# Shaping a minibinder against a bacterial peroxiredoxin

A tyrosine in a surface loop marks this site on a thioredoxin-dependent peroxiredoxin from Alphaproteobacteria, and a helical, 63-residue minibinder gathers side chains around it. All structures and binding effects here are computed, not measured.

Target: MALVDGSIAPDFTVSVGENSAFALKDHRGKKVILYFYPKDNTPGCTQEACDFKSSFRDLAQKNCVLIGISKDSLKSHANFSQKYRLPFPLGSDPKGEIAQTYGALTENNLYGRTYKGINRSTFLIDENGHIEKVWRSVKVNNHVQEILKCLIPKI

Starting binder: NPYSAAEYYRLMKRAEDAGDYARAERYARELLRSIGSAERFIAYLVDNGWDEEDAEFLVKIIQ

Backbone model:
């Protein structure tokens, strides 16, 4: 069923380098911002990654860890990350299995042809591993600012 | 005398609206040729309201 606010975030481990992985369960005690994006080095995905980079210190000060996931290879991620000096990991999900678990794989139709694409999506996962907020079909403009607004201080 | 990018885009959308997807793909190919690179073609479509995923897929099927 669809993941909504309050759902337990499905566990995963994703490769972020040749001998490096990101495991969701290792980040209890911190908020995790998990975002899915279609493809490295496209205009929207570059803007989104750079917007996260620009807010990275603010997010870290709010106890957030950041991970981006696409179907691209580790080599593509390394080139993308190096080109834009991204301060957060990029996970390689080439079969789209993690994206499918999060409902971020969609069937799209263009000119009568069906394809499965990554629907740009973001999950704010709380310190206990529960989804605090879901954004689906994300428009990149102002998206990171919307996330920052959701990081409401606790009393 | 080739059409401008805007004229190819208009013809592409007209064919699409008519359900003539083969013709829409042909005009999309001419638009891509006019723009000169897949990266700029995707940006052009996104600026005209396309989802980036659809624009990427269109490049894949017309190249």
């Amino acid at each position: 069923m669809a993941l909504v606010d309050g759902s337990i975030a499905p566990d995963f481990t994703v490769s972020v380098g040749e001998n490096s992985a990101f495991a969701l369960k290792d980040h209890r005690g911190k908020k995790v911002i998990l975002y899915f994006y279609p493809k490295d080095n496209t205009p929207g995905c570059t803007q989104e990654a750079c917007d996260f980079k620009s807010s990275f210190r603010d997010l870290a000060q709010k106890n957030c860890v950041l991970i981006g996931i696409s179907k691209d290879s580790l080599k593509s991620h390394a080139n993308f990350s190096q080109k834009y000096r991204l301060p957060f990991p990029l996970g390689s999900d080439p079969k789209g299995e993690i994206a499918q678990t999060y409902g971020a794989l969609t069937e799209n139709n263009l000119y009568g042809r069906t394809y499965k694409g990554i629907n740009r999506s973001t999950f704010l996962i709380d310190e206990n591993g529960h989804i605090e907020k879901v954004w689906r079909s994300v428009k990149v403009n102002n998206h990171v600012q919307e996330i920052l607004k959701c990081l409401i201080p606790k009393i | 005398n080739p059409y401008s990018a805007a004229e190819y885009y208009r013809l592409m959308k007209r064919a699409e609206d008519a359900g003539d997807y083969a013709r829409a793909e042909r005009y999309a190919r001419e638009l891509l040729r006019s723009i000169g690179s897949a990266e700029r073609f995707i940006a052009y479509l996104v600026d005209n309201g396309w989802d980036e995923e659809d624009a990427e897929f269109l490049v894949k099927i017309i190249q």

Swaps always refer to the binder. Each variant is compared with the reference, the best design so far.

## E25K+L58I

Does E25K+L58I reduce affinity for the target? Yes, predicted affinity falls sharply. In the reference, binder E25 forms a salt bridge with target R113, and L58 rests against target L110 and Y111. Lysine may repel R113, but the variant has no reliable pose to show this.

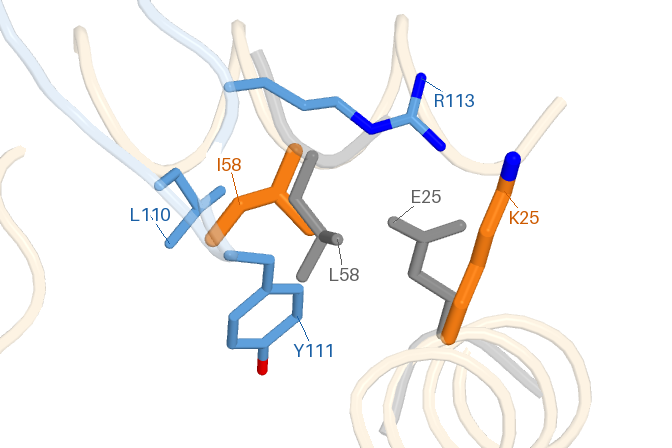
E25K+L58I laid onto the reference pose near target L110, Y111 and R113, with old side chains gray, new ones orange and target residues blue. These views use one predicted model apiece and draw its polar contacts as dashes; some don't hold up in repeat predictions, and the text doesn't count them.

## E16T+E25W

Is E16T+E25W likely to gain or lose affinity? It is predicted to lose a great deal. Binder E16, in helix 1, hydrogen-bonds to target Y111. Threonine may be too short to reach, and tryptophan cannot replace the salt bridge, though the new placement is uncertain.

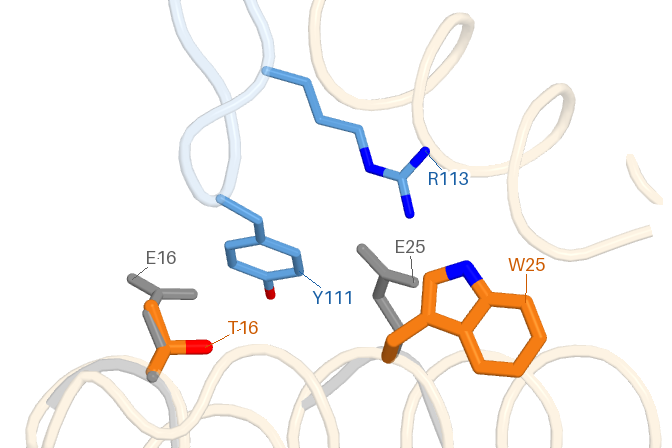
E16T+E25W laid onto the reference pose near target Y111 and R113.

## Y21V+A24L

After Y21V+A24L, does binding go down? Yes, steeply in the prediction. Both helix 2 positions cradle target Y111. Shrinking one and enlarging the other plausibly spoils that fit, but no dependable pose emerges.

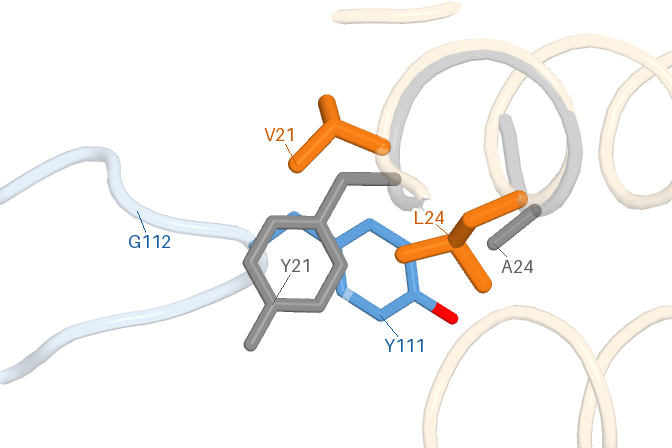
Y21V+A24L laid onto the reference pose near target Y111 and G112.

## A5E+Y21E

Is A5E+Y21E predicted to bind more strongly? No, more weakly. Binder A5 has no steady target contact, so losing the ring beside target Y111 is the likelier cause. The variant's pose is unresolved.

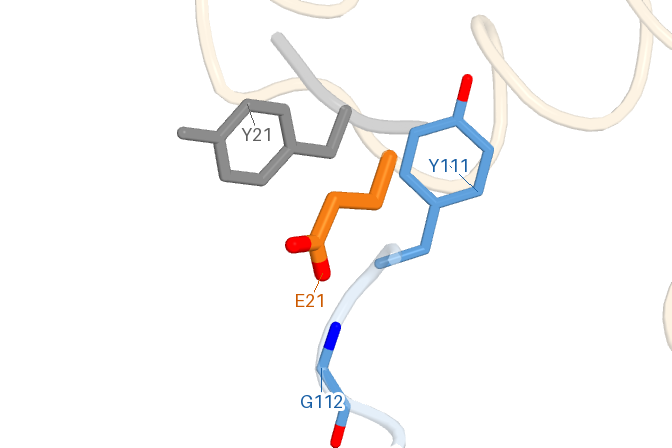
Y21E beside target Y111 and G112.

## E53L

How does E53L compare with the reference? It is predicted to bind more tightly. In helix 4, binder E53 touches target P38 and makes a backbone hydrogen bond to Y115. Leucine keeps both and also nestles against target Y115 and G117, while binder D54 gains contact with target L110. This largely nonpolar patch seems to prefer a hydrocarbon to a charge. E53L joins the reference.

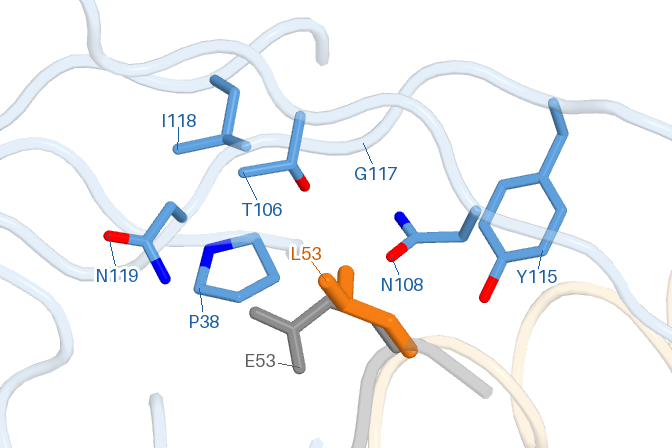
E53L among target P38, Y115, G117 and their neighbours.

## W50L+D54Y

Does W50L+D54Y reduce affinity? Yes, computed affinity drops heavily. Binder W50, in a loop, leans on target L110, and D54 hydrogen-bonds to target Y115 through backbone and side chain. A smaller leucine and a bulky tyrosine may disrupt these contacts, but the variant cannot be placed reliably.

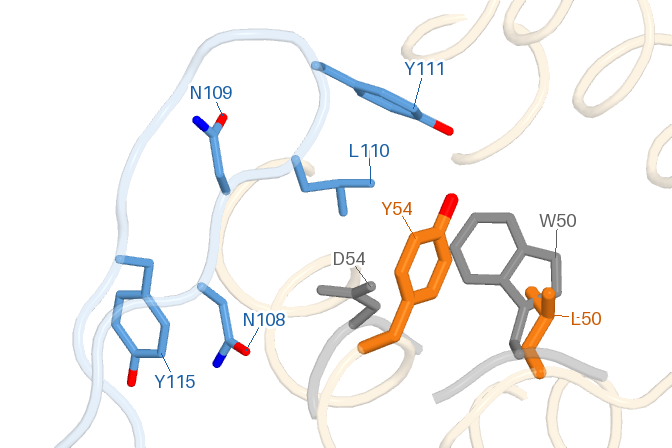
W50L+D54Y near target L110, Y111 and Y115.

## E25Y+L58V

Should E25Y+L58V gain or lose affinity? A large loss is predicted. Tyrosine removes the charge facing target R113, and valine offers less reach toward target L110 and Y111. With no trustworthy pose, either could be responsible.

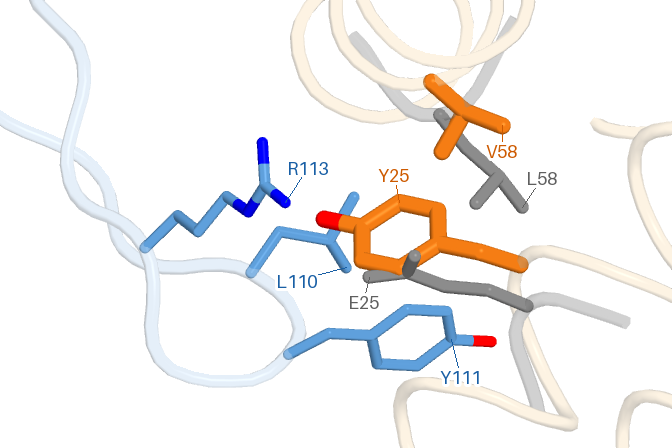
E25Y+L58V near target L110, Y111 and R113.

## A43Q

After A43Q, does binding go down? No, it is predicted to stay about level. In helix 3, alanine only grazes target P43, whereas glutamine settles against it, as does binder E39. Binder E56 loses contact with target K39, perhaps offsetting the gain. The reference keeps A43.

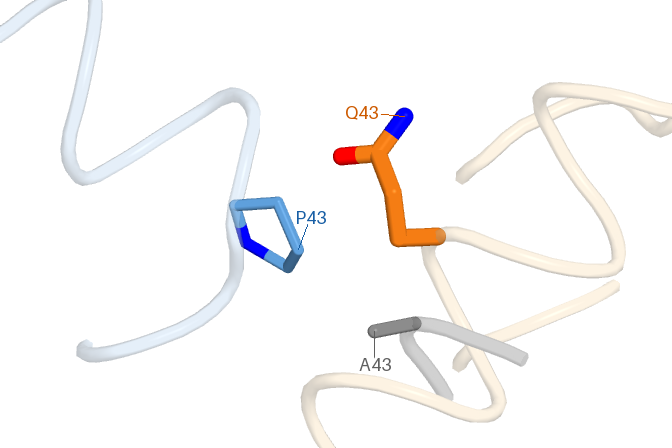
A43Q beside target P43.

## E39I+E56A

Is E39I+E56A predicted to bind more strongly? Yes, it appears to. In helix 3, isoleucine turns a glancing contact with target N41 into real packing. Binder A56 still touches target K39 but gives up glutamate's packing and hydrogen bond with target T42. The better fit at N41 may outweigh this, though neither swap is isolated. Both carry forward.

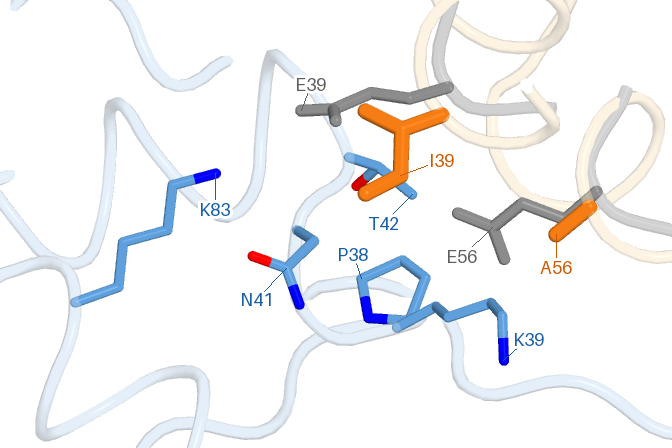
E39I+E56A near target K39, N41 and T42.

## I42R+E52M

How does I42R+E52M compare with the reference? It is predicted to bind far more weakly. Binder E52 forms a salt bridge with target R120 and hydrogen bonds to T42 and the G44 backbone, all lost with methionine. Arginine abandons isoleucine's contact with target T42 and merely brushes K39, while binder I39 leaves target N41. Both swaps plausibly contribute.

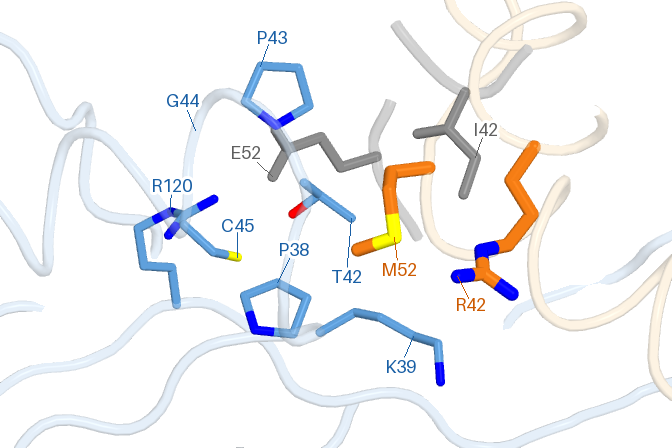
I42R+E52M near target K39, T42, G44 and R120.

## I39E+K60E

Does I39E+K60E reduce affinity? No, predicted affinity rises. The restored glutamate keeps contact with target N41 and adds a salt bridge to K83. In helix 4, binder K60 has no steady partner, while E60 just reaches target K39. Negative charge probably suits these lysines. The reference takes both swaps.

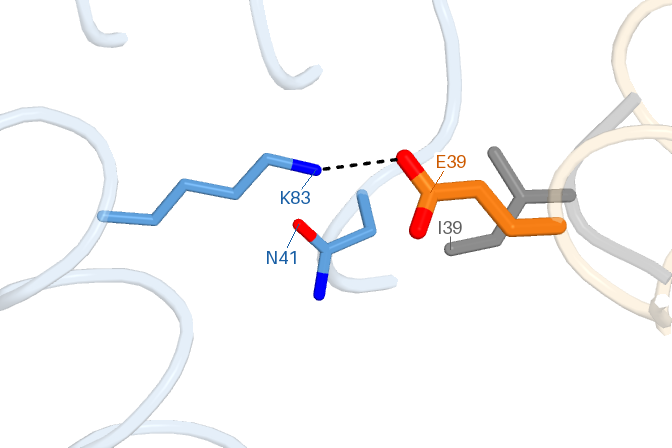
I39E beside target N41 and K83.

## Y21E+W50Y

Is Y21E+W50Y likely to gain or lose affinity? The predicted loss is large. Binder E21 still meets target Y111, but without an aromatic face. Binder Y50 only skims target L110 and Y111, where tryptophan sits firmly on L110. Reduced nonpolar cover of this loop is a plausible cause.

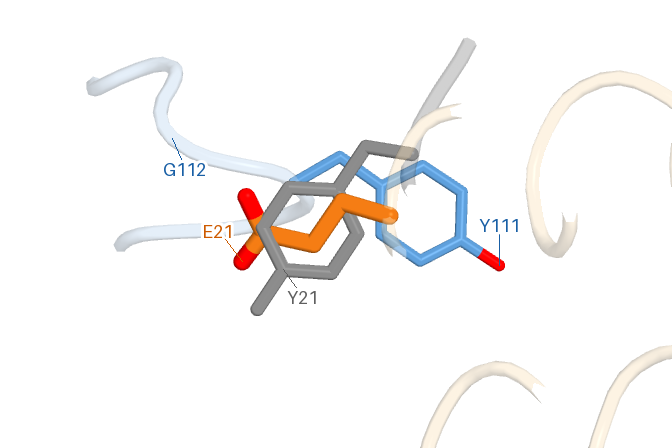
Y21E beside target Y111 and G112.

## E16Y+I61Y

After E16Y+I61Y, does binding go down? Yes, markedly in the model. The swaps replace glutamate's hydrogen bond to target Y111 and isoleucine's packing against target R113. The rings may be too bulky, but the pose is too uncertain to tell.

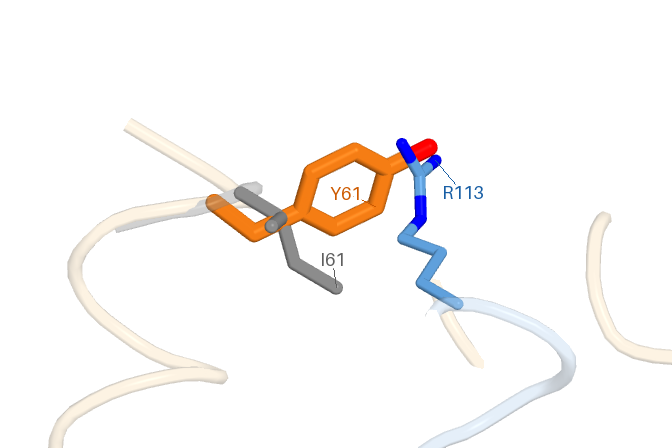
I61Y laid onto the reference pose beside target R113.

## E39M+A56I

Is E39M+A56I predicted to bind more strongly? Yes, it appears stronger. Methionine gives up the salt bridge to target K83 but stretches across N41, T42 and P43. Isoleucine adds target T42 to alanine's contact with K39. Binder I42 also gains target P43, and binder E60 settles against target K39. This broader packing seems to outweigh binder E52's lost hydrogen bonds to target T42 and G44. Both swaps carry forward.

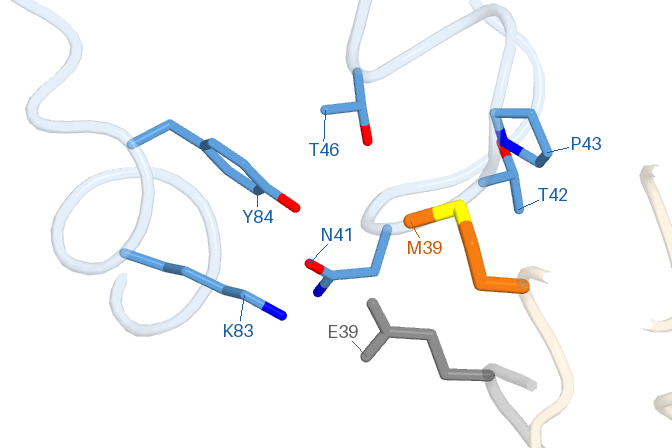
E39M near target N41, T42, P43 and K83.

## I56H+F57G

How does I56H+F57G compare with the reference? Its predicted binding is much weaker. Binder F57 spans target L110, R113 and Y115, a surface glycine hardly reaches, and glycine also tends to destabilize helices. Histidine keeps target T42 but trades K39 for P38. Binder L53 loses much of its packing, and binder R29 approaches the like-charged target R113. The missing ring is the likelier cause.

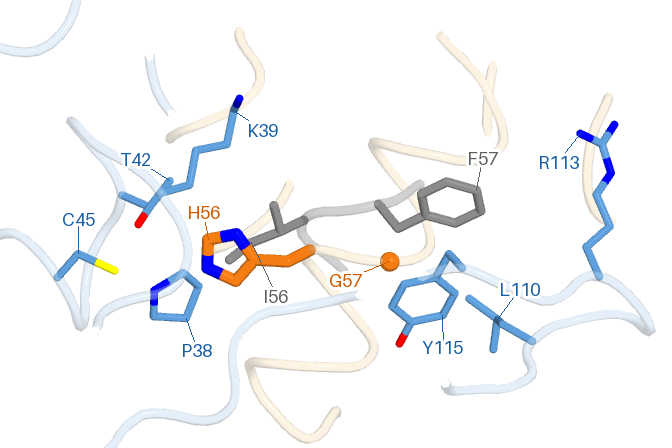
I56H+F57G near target P38, T42, L110, R113 and Y115.

## D54V+F57M

Does D54V+F57M reduce affinity? Yes, a large decrease is predicted. Valine still touches target L110 but loses both hydrogen bonds to Y115. Methionine leaves target L110 and R113 for N108 and G117, retaining Y115. The binder shifts, parting its W50 from target L110 and its L53 from target Y115, which suggests that the original pair holds helix 4 in register.

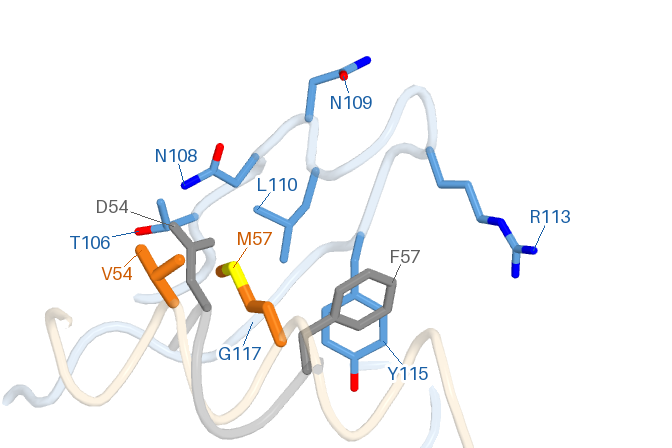
D54V+F57M near target N108, L110, R113 and Y115.

## What this target wants

The best design carries E39M+E53L+E56I+K60E. It has a confident modelled interface and is predicted to bind far better than the start.

Final binder: NPYSAAEYYRLMKRAEDAGDYARAERYARELLRSIGSAMRFIAYLVDNGWDELDAIFLVEIIQ

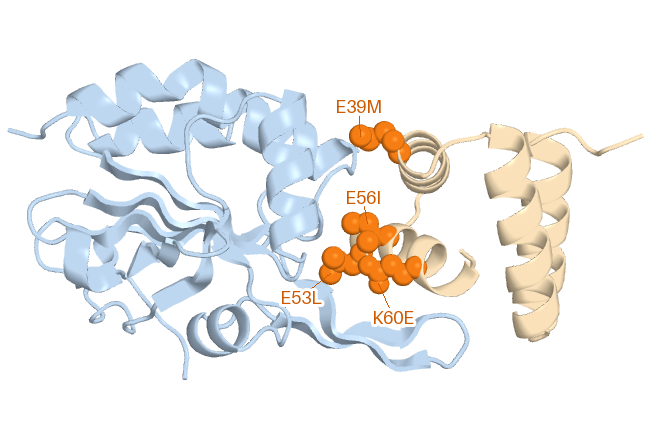
The final complex, with the target pale blue, the binder pale orange and changed side chains as orange spheres.

The predictions favor keeping the binder's cradle around target L110 and Y111: aromatic Y21, W50 and F57, small A24, aliphatic L58 and hydrogen-bonding E16. They also favor binder D54 bonding to target Y115, E25 and I61 meeting target R113, and E52 pairing with target R120. These positions change only in pairs, so their individual importance is uncertain.

The clearest predicted gain is leucine at binder position 53, against target P38, Y115, G117 and I118. Nonpolar binder M39, I42 and I56 suit the target stretch from K39 to P43, and binder E60 ends up in a salt bridge with target K39. The predictions argue against shrinking the aromatic anchors, crowding the tyrosine loop, or removing the acids that face the target's arginines.